Interviewer: The target is a universal stress protein from an Actinomycetes bacterium, possibly a single domain of it.

Target sequence: MTTTLETGKRGTVSEIIVGIDGSKSSIEAASWAYAEAALRGSDLRLLCVFQSPAVWLGMGEALGSVSSATVSGEELTNYATETIESVLATITQKLNVNVIKDAQQGHPGDVLVNRSRDADLLVLGSKGHSDVGSILVGSVVMHCVHHASCPVVVIPHHKK

Starting minibinder: MDDDDSGPTAVIFQRPPEDEDPDLPLAFGFVREGGKYHLYVDEDSVSYSVDFDELAEEILEEGEVVGVFDNLDDLFAFAQEYVKERRRR

Predicted structure:
Amino acid sequence: MTTTLETGKRGTVSEIIVGIDGSKSSIEAASWAYAEAALRGSDLRLLCVFQSPAVWLGMGEALGSVSSATVSGEELTNYATETIESVLATITQKLNVNVIKDAQQGHPGDVLVNRSRDADLLVLGSKGHSDVGSILVGSVVMHCVHHASCPVVVIPHHKK
Amino acid sequence: MDDDDSGPTAVIFQRPPEDEDPDLPLAFGFVREGGKYHLYVDEDSVSYSVDFDELAEEILEEGEVVGVFDNLDDLFAFAQEYVKERRRR
């Protein structure tokens, strides 16, 4: 007779990954994933993927810079980390969930698919930001649906 | 949890376990109600569109419940088998 707690001693805890970009849709997806992680006894990975410095042109032009070579990896990581913190701050429930904050640079679809190899579930919002720099557009979601190594759950945005 | 679990929760896509026609993925929806997951399918809701909000509404409005599960892992296993059985038709 073997319990599921015995498999937890092997050093691997199941993990839910939620892709976030700070949009309202990704906040809803994160809230859902947090509750699900609690139910499963899983870790929750809040994964924010930011693209190349060219995607940051809107921010760089405000500072007078348009060169991708002038935006430091630290600045990009800080922005992604602040995005993760802002999403996490919207989750008011206090559940006993180990939350992992993960900021990665790259193509959102590729990064999400690669990370799905180590996850039991990938959670995404149905829409991203309407602004430049969004990482959770429909084409990224479909890429994950077709290529992820784990089930993909898309959380619809409630229009009301 | 602080939310009422009634109403649509998610749209899932189940990729076939083998190389299948990716242009026609079978979409499933589920609702968490009363601590259980109610799996819907609408065989006519084959989306070549990426409007997932509309897809979720269509599946839940026009589809049928094909299973009720205590957890998502059982739901996912059922959905994968459902796709396999459909391939045999």

Where is the site?

Designer: It centers on the target's strand from Val152 to Pro156, flanked by helices carrying Trp32, Glu36 and Arg40 on one side and Val141 to His147 on the other. The structures are computed, so every effect on binding is a prediction, not a measurement. Mutations are in the binder, and the residues they touch belong to the target.

Interviewer: The starting design is our parent. Take P8I/V11M/F13Q/D73E. Pro8 has no steady contact, Val11 hydrogen-bonds backbone to backbone with Val154, Phe13 rests on Val145, and Asp73 pairs with Arg40.

Designer: By the model, this candidate is less likely to bind. Glu73 keeps the salt bridge, but the pose shifts, the backbone bond disappears and Gln13 only grazes Val145. Polar glutamine probably suits that greasy patch poorly.

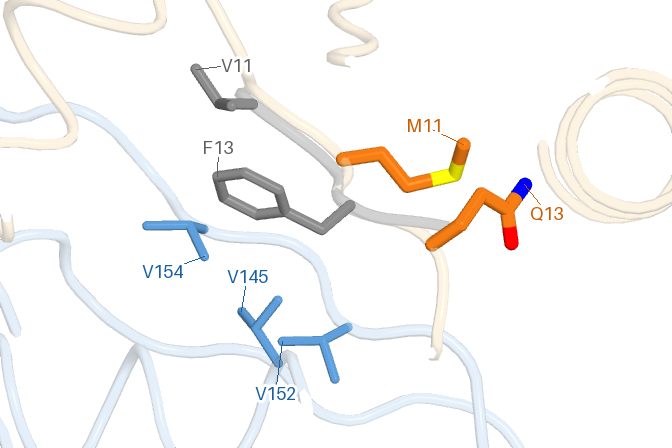
V11M and F13Q near Val145, Val152 and Val154, with old side chains gray, new ones orange and target residues blue. Dashes in these pictures mark polar contacts in a single prediction; some don't hold up in repeat predictions, and the text doesn't count them.

Interviewer: What about R32I/Y37F/D73P? Arg32 leans on Leu39, Tyr37 hydrogen-bonds to Glu36, and Asp73 has its salt bridge.

Designer: Binding is predicted to be far less likely. All three interactions vanish, though Pro73 still touches Arg40. Phenylalanine lacks the hydroxyl, and proline lacks the charge and may disturb its helix.

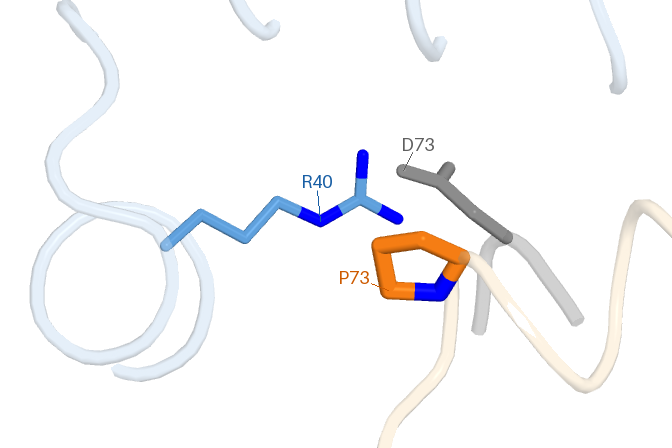
D73P beside the target's Arg40.

Interviewer: And R15H/F30M/F52L/D53N? Arg15 bonds to His146's backbone, Phe30 covers Trp32 and Val153, and Phe52 meets Ser126, Val141, Met142 and Val154. Asp53 bonds to Ser126 and His157 and pairs with Lys127.

Designer: The model rates it about as likely to bind. Each replacement keeps some contacts, and Asn53 retains both hydrogen bonds, so the lost Lys127 salt bridge seems dispensable.

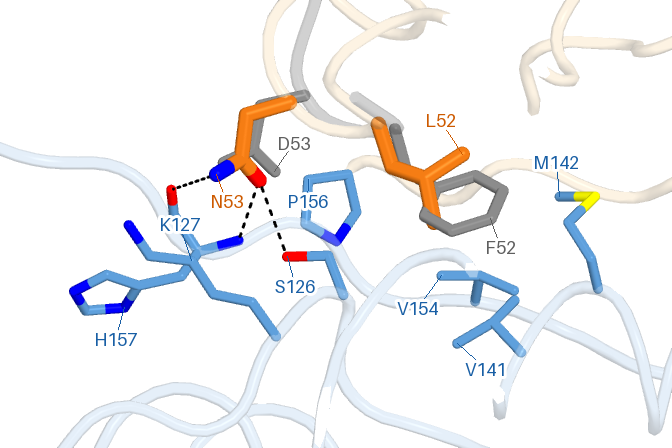
F52L and D53N with the target's Ser126, Lys127, Val141, Met142 and His157.

Interviewer: Next is A10N/R15K/D53T/L72K. Ala10 skims the target strand, Arg15 holds His146, Asp53 has its polar partners, and Leu72 lies against Trp32 and Glu36.

Designer: This one is much less likely to bind, by the model. Lys72 gains a salt bridge to Glu36, but the pose moves and the binder's Ile12 and Phe30 leave Val153. Asn10 may crowd the strand, and Lys72 brings charge to a partly hydrophobic spot.

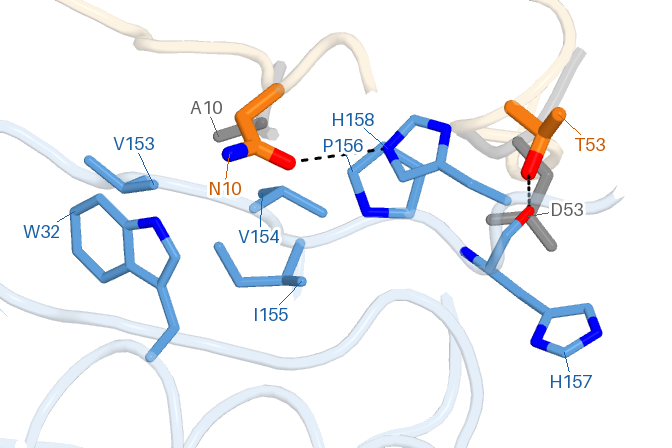
D53T and A10N along the target's Val153 to His158.

Interviewer: How does D2E/A10G/F76P fare? Asp2 has no steady partner, Ala10 skims the strand, and Phe76 sits on Leu121, Pro151 and Val153.

Designer: Its predicted chance of binding falls steeply, and no reliable pose emerges. Glycine could loosen the binder's first strand, while proline removes the aromatic ring and could break its second helix.

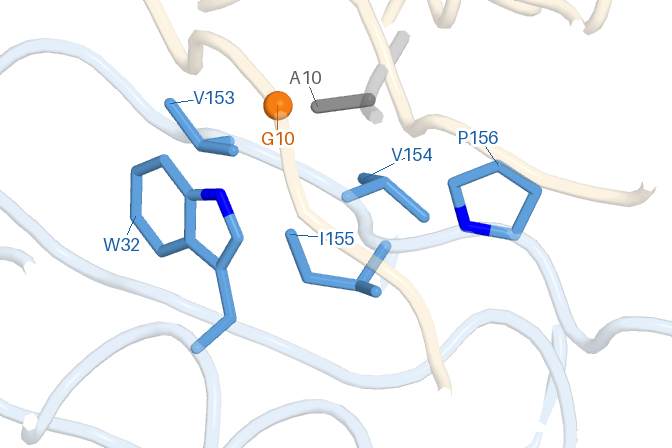
A10G laid onto the parent's pose, near the target's Trp32 and Val153 to Pro156.

Interviewer: Consider V11L/F13Y/N71T. Val11 bonds to Val154, Phe13 touches Val145, and Asn71 makes no lasting contact.

Designer: The modeled likelihood of binding hardly moves. Leu11 keeps the backbone bond, and Tyr13 reaches both Val145 and Val154. These conservative swaps seem to preserve the strand pairing.

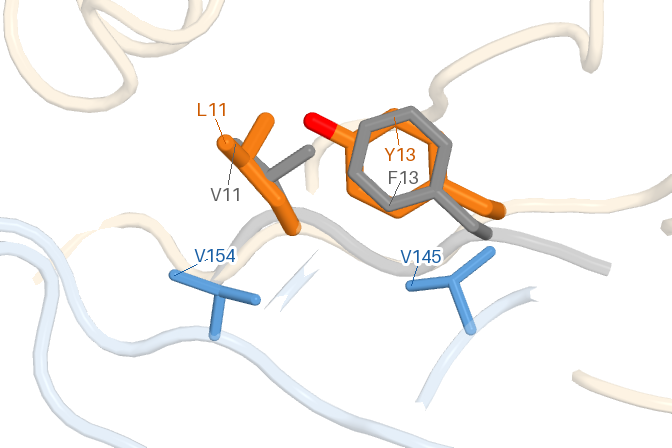
F13Y and V11L against the target's Val145 and Val154.

Interviewer: Then Y37R/F52L/L72Y/F76A? Tyr37 bonds to Glu36, Phe52 covers the Val141 patch, Leu72 meets Trp32, and Phe76 covers the Leu121 patch.

Designer: The model finds binding far less likely and cannot place the binder confidently. F52L was tolerated earlier, which points toward the others, perhaps the gap left by Ala76.

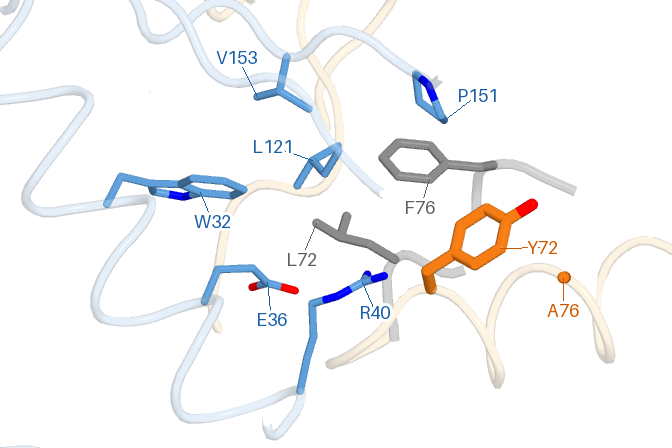
L72Y and F76A laid onto the parent's pose, near the target's Trp32, Glu36, Leu121, Pro151 and Val153.

Interviewer: What of D2N/T9P/F76I? Asp2 is free, Thr9 brushes Ile155 and Pro156, and Phe76 is on its hydrophobic patch.

Designer: It is about as likely to bind as the parent, by the model. Ile76 holds only Pro151, so a bulky aliphatic side chain can apparently stand in for the ring.

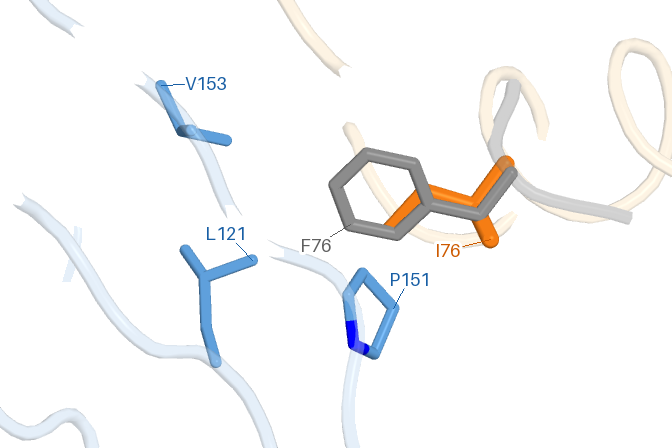
F76I with the target's Leu121, Pro151 and Val153.

Interviewer: Now D2E/F30Y/D51Y/D73A. Asp2 is free, Phe30 touches Trp32 and Val153, and Asp51 and Asp73 pair with Lys127 and Arg40.

Designer: Predicted binding becomes less likely. Tyr30 hydrogen-bonds to Trp32 but leaves Val153, and both salt bridges go. Arg40 may be the costlier loss, since the Lys127 pairing was expendable before.

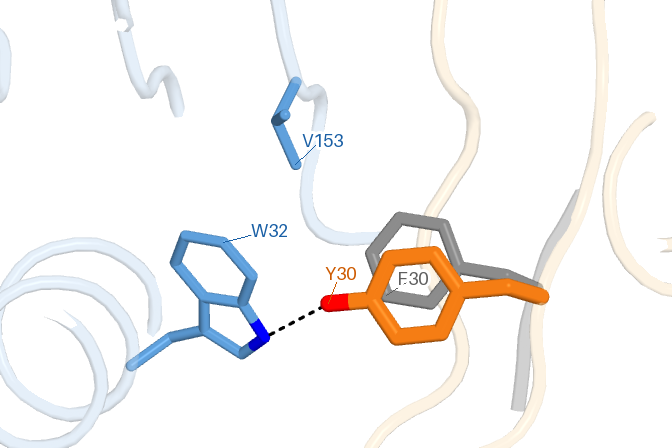
F30Y beside the target's Trp32 and Val153.

Interviewer: And V11F/I12W/P25L/A56W? Val11 bonds to Val154, Ile12 rests on Val153, Pro25 brushes His146, and Ala56 touches Pro156.

Designer: The model sees no real change in the chance of binding. Phe11 keeps the backbone bond, Trp12 moves to Pro151, Leu25 reaches Val145 and Trp56 stays on Pro156. The extra bulk seems to fit without helping.

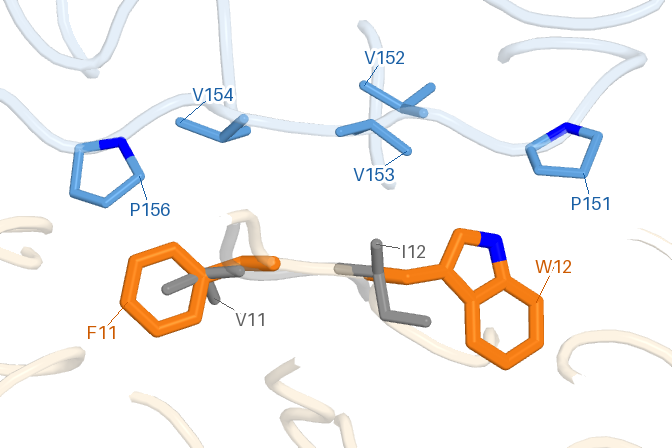
V11F and I12W along the target's Pro151 to Pro156.

Interviewer: How about D2N/V11A/F76S? Asp2 is free, Val11 pairs with the target strand, and Phe76 covers Leu121, Pro151 and Val153.

Designer: That candidate is far less likely to bind, the model says. The pose shifts, Ala11 loses the backbone bond and Ser76 has no steady contact. Serine is probably too small and polar, and alanine favors strands less than valine.

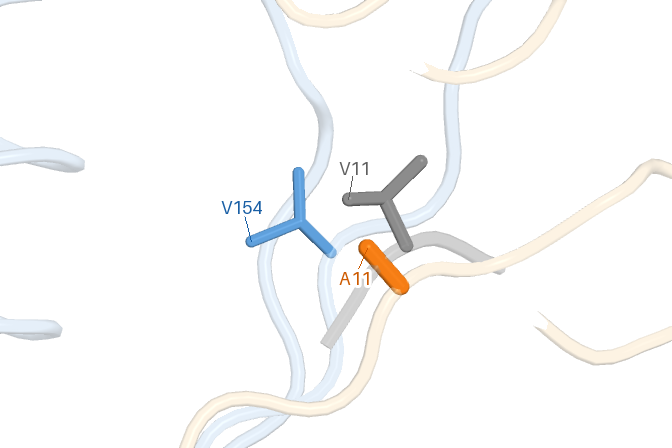
V11A opposite the target's Val154.

Interviewer: Take T9F/R15S/L72N. Thr9 brushes Ile155 and Pro156, Arg15 holds His146, and Leu72 lies on Trp32 and Glu36.

Designer: The modeled odds of binding drop. Ser15 loses His146, probably being too short. Asn72 hydrogen-bonds to Glu36, but the binder's Ile12 and Phe76 slip off Val153.

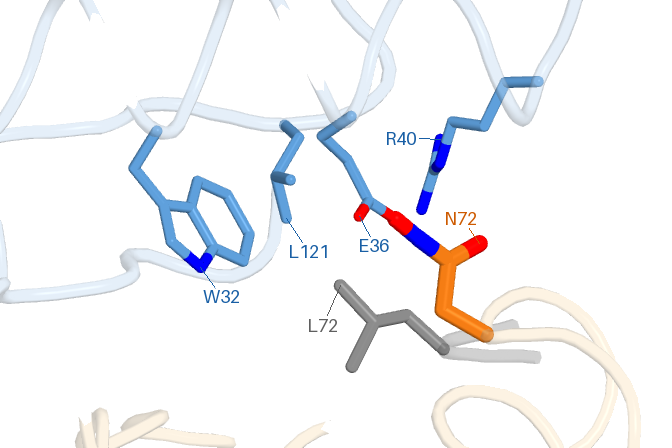
L72N among the target's Trp32, Glu36, Arg40 and Leu121.

Interviewer: What happens with R32G/V50E/F76M? Arg32 leans on Leu39, Val50 grazes Gly138 and Met142, and Phe76 is on its patch.

Designer: It comes out less likely to bind in the model. Met76 keeps Leu121 and Pro151, so the cause may lie with Gly32 abandoning Leu39, or Glu50 placing charge against Gly138.

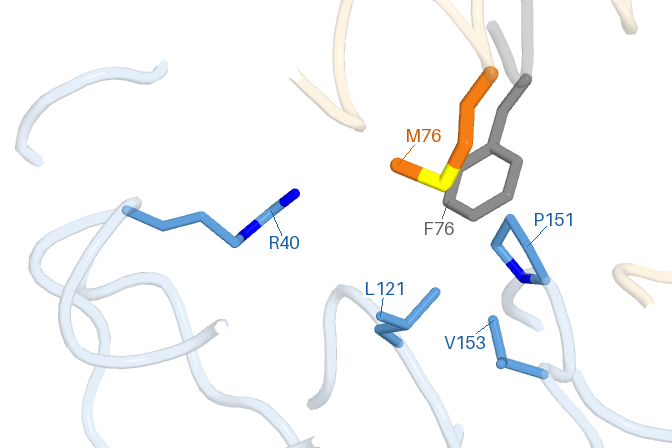
F76M near the target's Leu121, Pro151 and Val153.

Interviewer: And M1H/V11Y/V50T? Met1 has no steady contact, Val11 bonds to Val154, and Val50 grazes Gly138 and Met142.

Designer: Binding is predicted to be about equally likely. Tyr11 preserves the bond to Val154, suggesting that the backbone matters more here than the exact side chain.

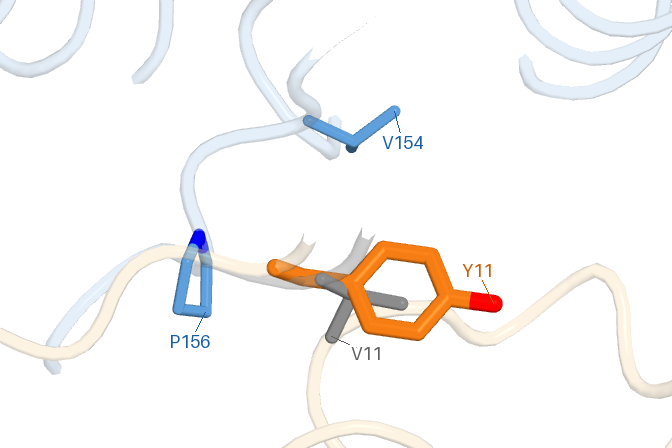
V11Y with the target's Val154 and Pro156.

Interviewer: Next comes I12L/F13Y/L24P/D53A. Ile12 touches Val153, Phe13 touches Val145, Leu24 is free, and Asp53 engages Ser126, Lys127, Pro156 and His157.

Designer: By the model, it is more likely to bind, and it becomes the parent. Tyr13 covers Val145 and Val154 and bonds to Val152's backbone, and the binder's Gln14 settles on Pro151. Leu12, Pro24 and Ala53 make only glancing contact. Longer strand pairing may help, but that bond also appeared in less favored candidates, so the contacts don't fully explain the gain.

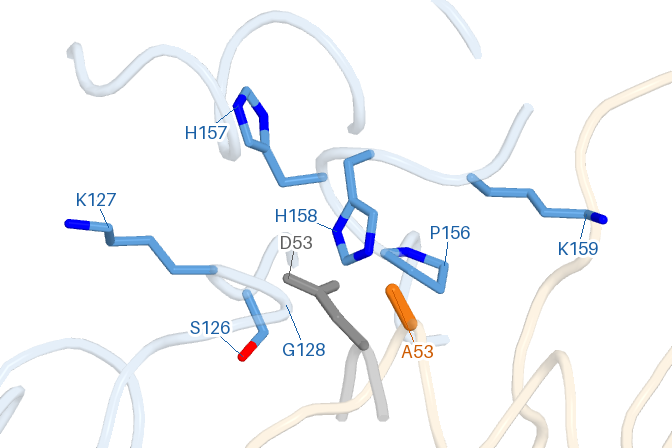
D53A near the target's Ser126, Lys127, Pro156 and His157.

Interviewer: On that parent, what does R15Q/P25G/Y48W/A53L do? Arg15 now skims His146 to Ser149, Pro25 touches Val145, Tyr48 touches Met142, and Ala53 grazes Pro156.

Designer: It makes binding less likely, by the model. Gly25 and Trp48 lose their contacts, and Leu53 adds little. Uncovering the target's hydrophobic helix face is a plausible cause.

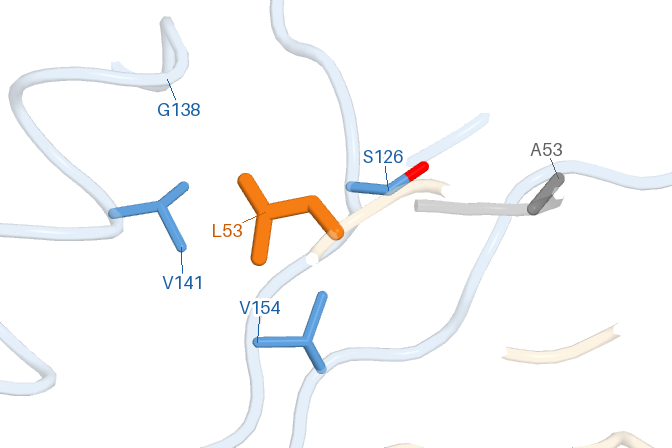
A53L with the old binder laid onto the new pose, near the target's Ser126, Gly138, Val141 and Val154.

Interviewer: And V11L/Q14M/P16L? Val11 bonds to Val154, Gln14 rests on Pro151, and Pro16 has no steady partner.

Designer: The model judges it more likely to bind, so it is carried forward. Leu11 keeps the backbone bond, Met14 stays on Pro151, and the binder's Arg15 gains His147. Methionine may suit proline's nonpolar ring better, though no mutation is isolated.

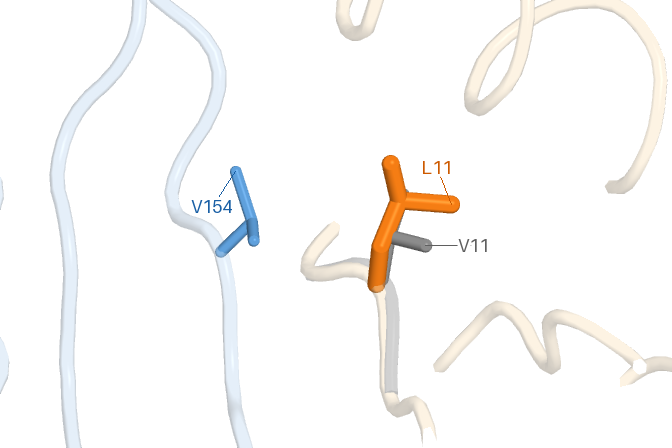
V11L opposite the target's Val154.

Interviewer: Which design is best overall?

Designer: That one, combining V11L/I12L/F13Y/Q14M/P16L/L24P/D53A. By the model, it is far more likely to bind than the start, with a confidently predicted interface.

Final sequence: MDDDDSGPTALLYMRLPEDEDPDPPLAFGFVREGGKYHLYVDEDSVSYSVDFAELAEEILEEGEVVGVFDNLDDLFAFAQEYVKERRRR

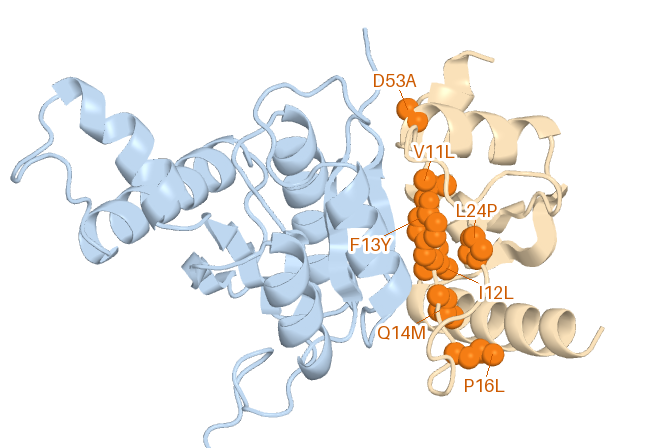
The final complex, with the target pale blue, the binder pale orange and the changed side chains as orange spheres.

Interviewer: What does this target want from a binder?

Designer: The predictions favor a strand whose positions 11 and 13 pair with the backbone of the target's Val154 and Val152, with leucine at 11 and an aromatic ring at 13 over Val145. They favor hydrophobic side chains at 14 and 76 on Pro151, at 30 on Trp32 and Val153, and at 52 on Val141 and Met142. Around these, they favor keeping Arg15 on His146, Arg32 on Leu39, Tyr37 on Glu36 and Asp73 on Arg40, along with Ala10 and Leu72. Salt bridges to Lys127 look optional. Mutations always came in groups, so the warnings are inferences: avoid small or polar residues at 76, proline within the second helix, glycine in the strands, and trading hydrophobic packing for an extra polar bond.